# Designing a nanobody against zebrafish WDR83

The target is WD repeat domain-containing protein 83 (wdr83) from Danio rerio.

Target sequence: MAFPQPRPQAPQLPQHLWRTVDCQQGAVRAVRFNADGNYLLTCGSDKSLKLWSVSRGTLLKTYSGHGYEVLDADGSYDNSQLCSCSSDKTVILWDVASGQVTRKLRGHAGKVNCVQFNEEATVMLSGSIDGTVRCWDTRSRRMEPIQILDESQDGISSLKVSEHELLTGSVDGRVRRYDLRMGQLQVDYIGSPITCVCFSRDGQCTLSSSLDSTVRLLDKSTGEMLGEYSGHVNKGYKLDCCLTDKDTHVLSCSEDGHVYYWDLVEGSLTLKLPVGKAVVQSLSFHPTEPRLLTSMEGRVQVWGAEPEDAAENES

Starting nanobody, numbered sequentially rather than by an antibody scheme: QVQLVETGGGLVQPGGSLRLSCTASGFTFSEYWMNWVRQAPGKGLEWLSGISYSGGSTSYADSVKGRFTISRDNAKNTLYLQMNSLQPDDTAVYFCARSEYYGDSHLGYFDYWGQGTQVTVSS

Structure prediction before any mutation:
């Protein structure tokens, strides 16, 4: 009588296709998990934002109100609100349930590339090609920003918020960290236009992607470069990068139709995931599970660490 | 209509300088990266330089680095190329070209081109 063998201890990486969604939104410029990972957002070049159930793969609601392409979006922690930003130079705050625009915020002088709620959803932060980050109060009826950050010498491509810190990536080749409580600013010079920034899950490192086709990991406290990851193609698009749910691997989109995975510590390529034959524009990693979203043209794909049949049996 | 019009070309002696201009109309100039590309007689297109939205990032081909300087004036919707230390192999038609988001050495990223201006370097 044979005993079951113990399960391997290798990292669980999302490499098995679970679902393909043809979003019917033109090109999907950004794909995002919500805060709990049960829903996903798709930002369409057709000017629409859509909300989908991850587990069911079904469209829940369409949000129409932007005048041009939707470039980024975020969901509040309690799933009651969405924010989005667009080439129409606006930021919109939405009520999730009704689909109504709560506020349409103007003031940016150029396309708005990125938007995120803070953890409490009391503030939205937006970054634009006009070189500013703007902070908007979600609970006030005022239509003016409560703060404008104009340190960048060129456009903002990406921003992320963690606790009291704001991380920004700029076309001027710099990654900036703002301590929003203490008013302090730290600047890391990368030297090539930044396309995406993020924090490590443990909050000790920052990750940036840039147009020199290189992703870099820096120690947040010292500014020391801890890792450098290349082999992908990032030369003409604002491509996303991220870390896995357990900070074991670095991921990047690529213009060659793949998502690249590198071992965080070794720096070696672990997986070159074939998504398709076009630019992989956006990705989003699940907050707590080995699950990945990718967008390529008008398609979004959901990837898991095991074949879907095994996942269905466990749920 | 999107239009890009280059000016400032002409005949110059080796070691001389020229400043090219490209005036843009029909679109919001500050929302795009801008580029200079040239075509020498009997040769293919060669990307020379690119500049970001407000000039916070610039890049140059190795063949012109240190001699050419790209700049832009968004208030005047104008792109510039200052060319110093010109040599006979810089003889070409010079084009400005627009890219939608990130411009670099990949010519397929450029959606609109100017008509070009001739630069001739000879004694």
């Amino acid at each position: 009588m044979a005993f079951p063998q113990p399960r391997p201890q290798a990292p669980q990486l999302p490499q098995h296709l679970w679902r393909t969604v043809d979003c019917q939104q033109g090109a999907v410029r950004a794909v995002r998990f919500n805060a709990d990972g049960n829903y996903l957002l798709t930002c369409g070049s057709d000017k629409s934002l859509k909300l989908w159930s991850v587990s069911r793969g079904t469209l829940l609601k369409t949000y129409s109100g932007h005048g041009y392409e939707v470039l980024d979006a975020d969901g509040s922690y309690d799933n009651s609100q969405l924010c989005s930003c667009s080439s129409d130079k606006t930021v919109i705050l939405w009520d999730v349930a009704s689909g109504q625009v709560t506020r349409k915020l103007r003031g940016h002088a150029g396309k708005v590339n990125c938007v995120q709620f803070n953890e409490e959803a009391t503030v939205m932060l937006s970054g634009s090609i006009d070189g500013t980050v703007r902070c908007w109060d979600t609970r006030s009826r005022r239509m003016e920003p409560i703060q404008i950050l104009d340190e960048s010498q060129d456009g903002i491509s990406s921003l992320k918020v963690s606790e009291h810190e704001l991380l920004t990536g700029s076309v001027d080749g710099r990654v900036r960290r703002y301590d929003l409580r203490m008013g302090q600013l730290q600047v890391d010079y990368i030297g090539s236009p930044i396309t995406c920034v993020c924090f490590s899950r443990d909050g000790q490192c920052t990750l940036s992607s840039s147009l020199d086709s290189t992703v870099r990991l820096l120690d947040k406290s010292t500014g020391e470069m801890l890792g450098e990851y290349s082999g992908h193609v990032n030369k003409g698009y604002k491509l996303d990068c991220c870390l896995t749910d357990k900070d074991t691997h670095v991921l990047s989109c690529s213009e060659d139709g793949h998502v690249y995975y590198w071992d965080l510590v070794e720096g070696s390529l672990t997986l070159k995931l074939p998504v398709g034959k076009a630019v992989v524009q956006s990705l989003s990693f699940h907050p707590t599970e080995p699950r990945l979203l990718t967008s390529m043209e008008g398609r979004v794909q959901v990837w898991g660490a095991e074949p879907e049949d095994a996942a269905e049996n466990e749920s | 209509q999107v239009q890009l019009v280059e000016t400032g070309g002409g005949l110059v002696q080796p070691g001389g300088s020229l400043r090219l201009s490209c005036t843009a109309s029909g679109f919001t100039f500050s929302e795009y990266w801008m580029n200079w590309v040239r075509q020498a007689p009997g040769k293919g297109l060669e990307w020379l330089s690119g500049i970001s939205y407000s000039g916070g990032s610039t890049s140059y081909a190795d063949s012109v680095k240190g001699r050419f300087t790209i700049s832009r004036d968004n208030a005047k919707n104008t792109l510039y190329l200052q060319m110093n230390s010109l040599q006979p192999d810089d003889t070409a038609v010079y084009f400005c070209a627009r890219s939608e988001y990130y411009g670099d050495s990949h010519l397929g990223y450029f959606d609109y081109w100017g008509q070009g201006t001739q630069v001739t370097v000879s004694s």

All structures and outcomes here are computed predictions, and none is measured in an assay.

## CDR2 and the neighboring loops

Q: The binder's S57, in CDR2, rests against target V171. What does S57Y do?

A: The candidate ranks slightly higher and becomes the current lead. Y57 lies against target P193, and the gain probably reflects how well an aromatic face fits a proline ring.

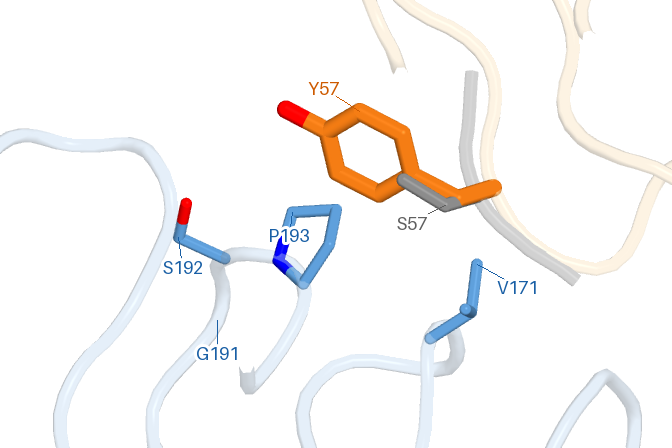
S57Y beside target V171 and P193, with the old side chain gray, the new one orange and target residues blue. Dashes in these pictures mark polar contacts in a single prediction; only those that persist from model to model count as bonds in the text.

Q: Binder S30 grazes target I129, the G56 backbone hydrogen-bonds to target D154, Y57 covers target P193, and G103 brushes target K235. How does S30V/G56K/Y57K/G103V fare?

A: It ranks far lower, so the current lead stays. The model cannot place this binder reliably, leaving no new contacts to interpret. The lysines may disturb CDR2 around target D154, but no single change can be blamed.

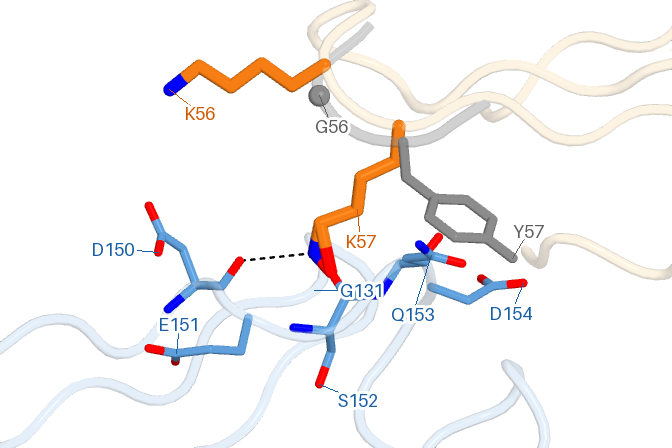
Y57K and G56K near target Q153 and D154, with the old binder laid onto the new pose.

Q: Binder S52 and S54 hydrogen-bond to target D154, and S54 also to the target's Q153 backbone. In CDR3, Y101 lies along target G236, Y237 and K238, while H106 and, faintly, G103 touch target K235. What follows from S52Y/S54L/Y101Q/G103Y/H106D?

A: The set is computed to be strongly unfavorable and is dropped. The pose shifts: Y52 meets target V171, P193 and L211, while binder W33 loses V171 and P193. Y103 reaches target R29, L71 and N113, but Q101 makes little contact. Losing the serine hydroxyls that bond to the target's D154 carboxylate plausibly contributes.

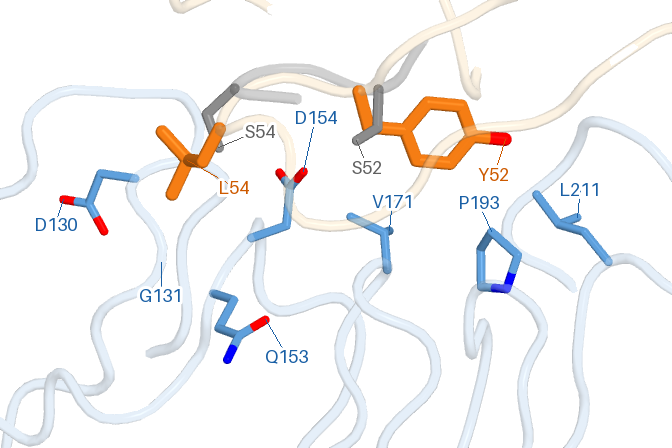
S54L and S52Y among target Q153, D154, V171, P193 and L211.

## CDR3 and the surface around target K238

Q: Binder Y57 sits on target P193, and Y101 on target G236, Y237 and K238. Where does Y57S/Y101W rank?

A: Lower than the current lead, which stands. S57 hydrogen-bonds to the target's V171 backbone, and W101 spreads over target S157, V171, L211, G236 and K238. Giving up Y57 probably explains part of the loss; the tryptophan's own effect is not isolated.

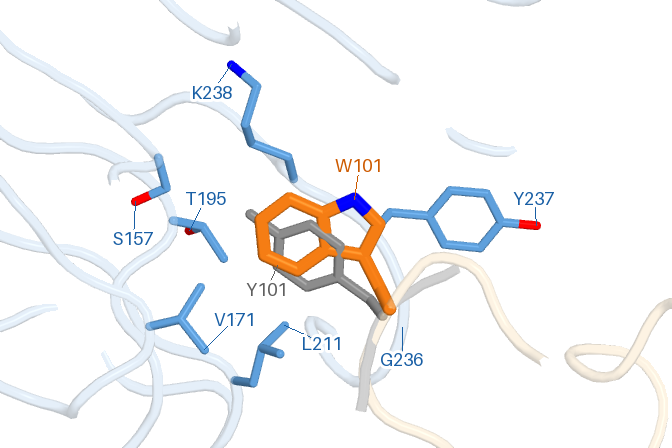
Y101W with target S157, V171, L211 and K238.

Q: Next to Y101, binder Y102 touches target L211. What happens with Y57S/Y101I/Y102W, which replaces it along with the same two tyrosines?

A: The ranking is about level, and the candidate is not kept. S57 contacts target V171 and P193, and I101 retains target G236 and Y237. W102 covers target S157, V171, T195, L211, G236 and K238, with a backbone hydrogen bond to G236. This broad coverage may offset the loss of Y57 and of some hydrogen bonds from binder S54.

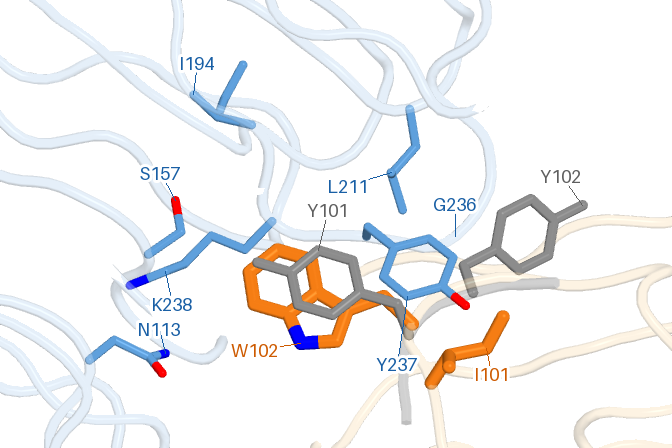
Y102W and Y101I near target S157, L211, G236 and K238.

Q: Starting again from those tyrosines and their contacts, how does Y57S/Y101I/Y102F compare?

A: This candidate ranks slightly lower than the current lead and is set aside. F102 reaches much of the same surface as W102 but lacks its contacts with target T195 and G236. Only position 102 differs from the previous candidate, suggesting that the larger ring suits this patch a little better.

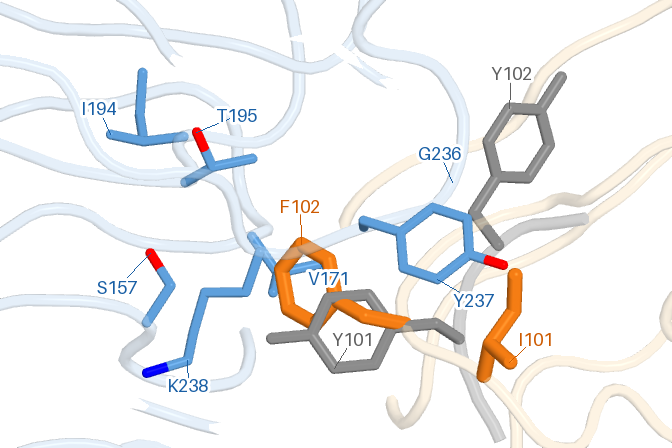
Y102F and Y101I near target V171, T195 and K238, with the old binder laid onto the new pose.

## The loops facing target I129, D154 and V171

Q: Binder E31 touches target I129, and Y53 spans target I129, D154 and V171. S54 bonds to target Q153 and D154, G56 bonds to D154, and Y101 lies along target G236 to K238. What does E31T/Y53S/S54G/G56S/Y101W bring?

A: It is computed to be slightly favorable, and the whole set enters the current lead. T31 nestles against target A109, G110, I129 and D130, and W101 against target V171 and K238. S53, G54 and S56 all hydrogen-bond to target D154. Small residues likely let CDR2 surround that carboxylate with hydroxyl and backbone donors, though the credit cannot be divided among the changes.

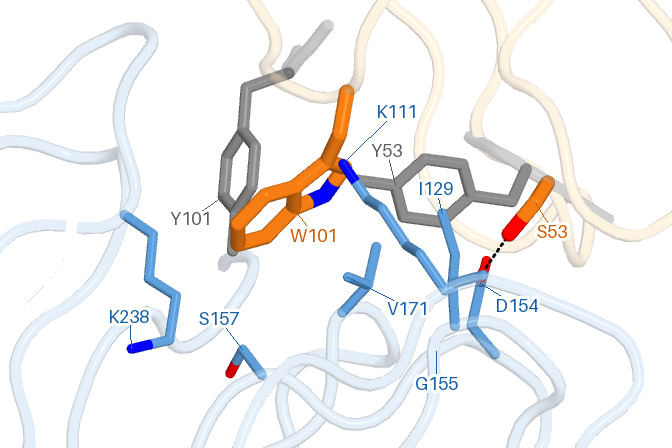
Y101W and Y53S with target I129, D154, V171 and K238.

## CDR3 from target K111 to Y237

Q: Binder Y102 now rests on target G236, D104 skims target K235, and H106 has no lasting contact. What is the effect of Y102E/D104E/H106E?

A: The candidate ranks lower and is dropped. E102 and E106 touch the target only lightly, and E104 bonds to target K235 backbone to backbone. Binder E100 also comes close to target E69. That repulsion, together with added charge that finds no salt bridge, may explain the decline.

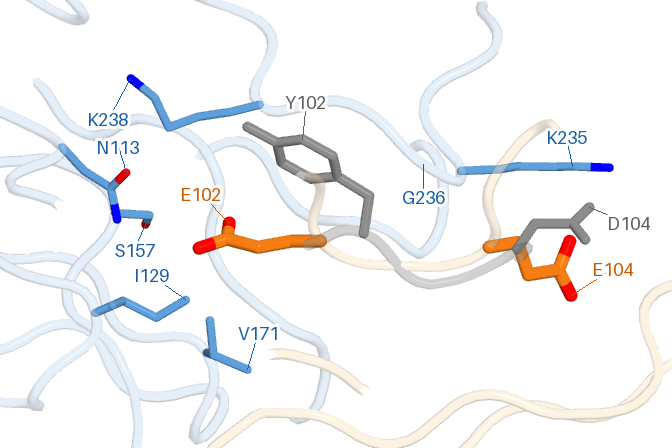
Y102E and D104E near target N113, K235 and G236.

Q: Binder W101 leans on target V171 and K238. What does W101I do alone?

A: The change is computed to be slightly unfavorable, so W101 stays. I101 only brushes target G236. In this pose, the smaller side chain appears unable to reach the surface that tryptophan covers.

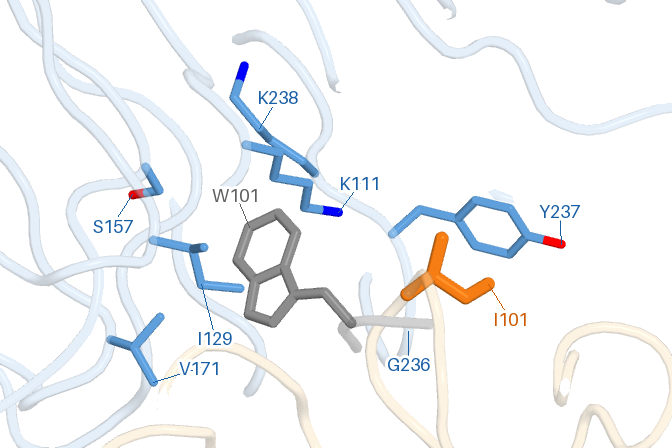
W101I with target V171, G236 and K238.

Q: Binder Y102 contacts target G236, S105 has no stable partner, and Y109 hydrogen-bonds to target Y237. How does Y102E/S105L/Y109S rank?

A: About the same, leaving the current lead in place. E102 lies against target Y237, while L105 and S109 make no lasting contact. Binder W101 gains target T195 and L211, which may compensate for the lost hydrogen bond.

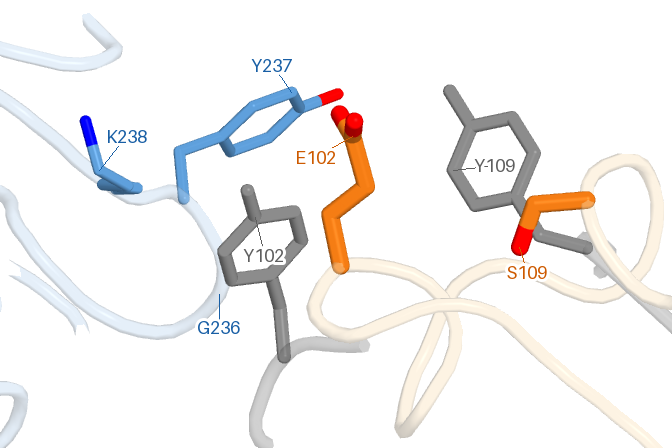
Y102E and Y109S beside target G236, Y237 and K238.

Q: Binder W101 sits on target V171 and K238, and Y102 on target G236; neither G103 nor S105 holds a contact. What comes of W101D/Y102E/G103W/S105M?

A: The candidate ranks higher and becomes the current lead. The pose shifts, and both D101 and E102 form salt bridges with target K111. E102 also lies against target K111 and I129 and hydrogen-bonds to target N113. W103 covers target S157, V171, T195, L211, Y237 and K238, binder Y57 gains L211, and M105 stays unengaged.

The likely explanation is that a tryptophan at 103 covers the largely nonpolar patch, freeing the preceding positions to pair with the lysine. Earlier candidates carrying Y102E show no gain, so the benefit seems to depend on the combination.

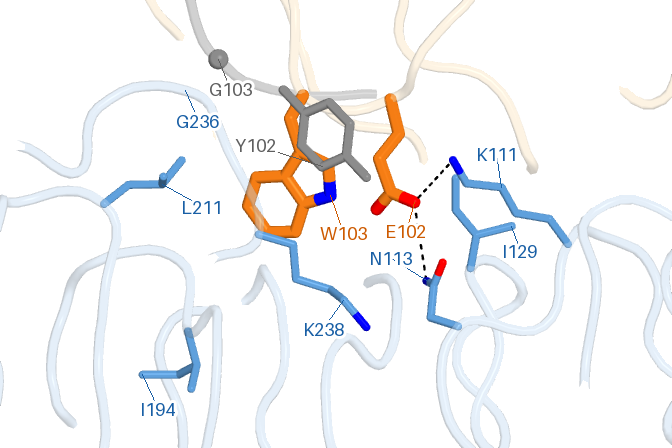
G103W and Y102E with target K111, N113, L211 and K238, the old binder laid onto the new pose.

## CDR1 and the edges of the interface

Q: In CDR1, binder W33 rests on target V171. What does W33F do?

A: It is computed to be unfavorable, and W33 is retained. F33 still touches V171, but packing is lost between binder S53 and target I129, binder Y57 and target L211, and binder E102 and target K111. The larger ring may therefore help position the neighboring loops.

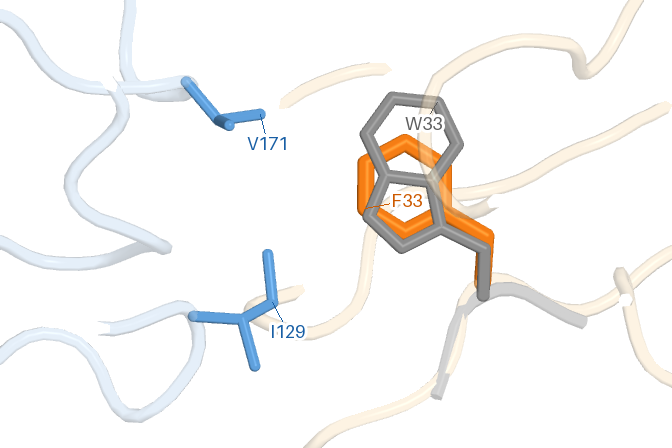
W33F beside target I129 and V171.

Q: Binder L107, in CDR3, has no consistent contact with the target. Where does L107Y place?

A: The ranking hardly moves, and the change is not carried forward. Y107 meets target Y237 and hydrogen-bonds to target E255. Binder E100 and H106 also gain hydrogen bonds, while E102 loses its packing against target K111. The contacts do not explain why these additions bring no gain.

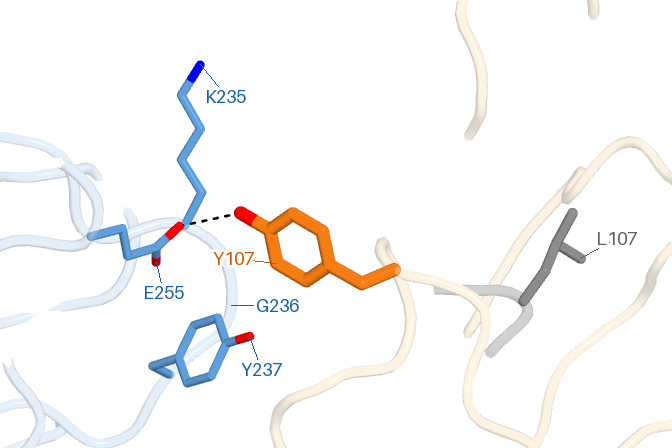
L107Y near target Y237 and E255, with the old binder laid onto the new pose.

Q: Binder S30, in CDR1, has no steady partner on the target. What about S30R?

A: The result is essentially neutral, so S30 remains. R30 only grazes target A109 and D130. No salt bridge forms with the aspartate, perhaps because the long side chain stays mobile at the rim.

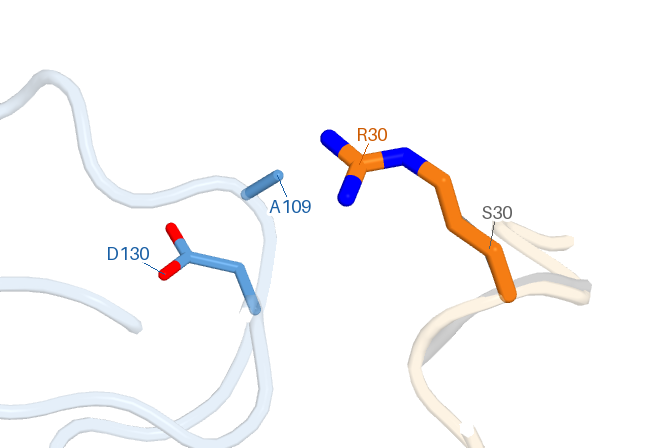
S30R near target A109 and D130.

Q: In the current lead, binder Y109 no longer keeps a contact with the target. How does Y109S fare by itself?

A: It ranks about level and is not adopted. S109 is equally unengaged, and binder E102 loses its packing against target K111 at no evident cost. The ring seems dispensable in this pose.

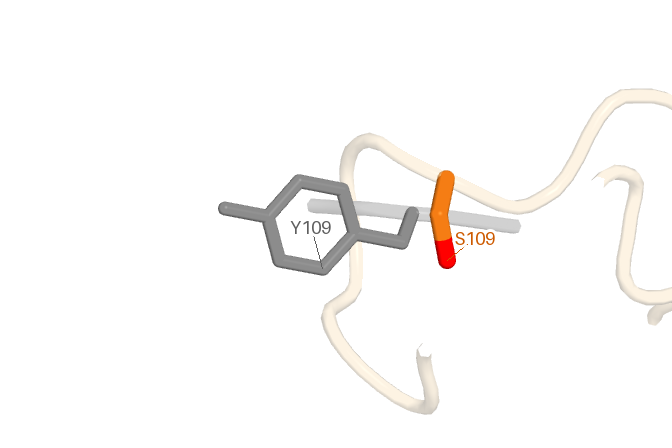
Y109S, with no target residue close enough to be drawn.

## What this target wants from a binder

The best design carries S57Y, then E31T/Y53S/S54G/G56S/Y101W, then W101D/Y102E/G103W/S105M. It ranks far higher than the starting nanobody, and its interface is predicted with confidence.

Final sequence: QVQLVETGGGLVQPGGSLRLSCTASGFTFSTYWMNWVRQAPGKGLEWLSGISSGGSYTSYADSVKGRFTISRDNAKNTLYLQMNSLQPDDTAVYFCARSEDEWDMHLGYFDYWGQGTQVTVSS

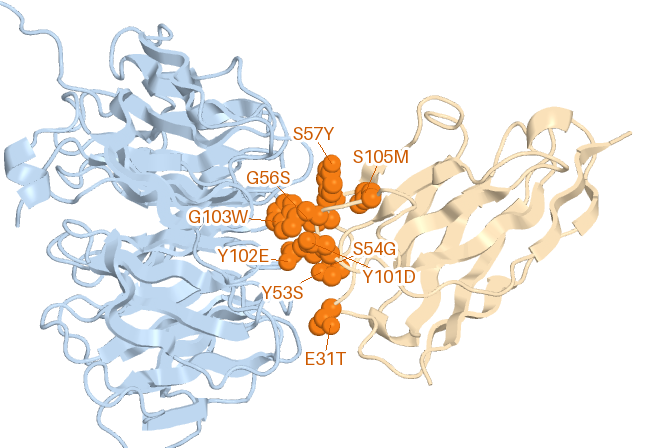
The whole final complex, with the target pale blue, the binder pale orange and side chains that differ from the start as orange spheres.

The predictions favor small hydrogen-bond donors around target D154: serines at binder positions 52, 53 and 56, with glycine backbones at 54 and 55. Nearby, they favor a tyrosine at 57 against target P193, and tryptophan over phenylalanine at 33 against target V171. Binder T31 lies against target A109, G110 and D130, though its own contribution is untested.

In CDR3, the favored arrangement pairs acidic residues at 101 and 102, facing target K111, with a tryptophan at 103 across the patch around target V171, T195 and L211.

The predictions argue against shrinking W33 and, less certainly because those changes come in groups, against crowding binder positions 52, 54 and 56 with bulky or basic side chains or adding acids that lack a positive partner. The single changes tried at binder positions 30, 107 and 109 make little difference, even where they add contacts.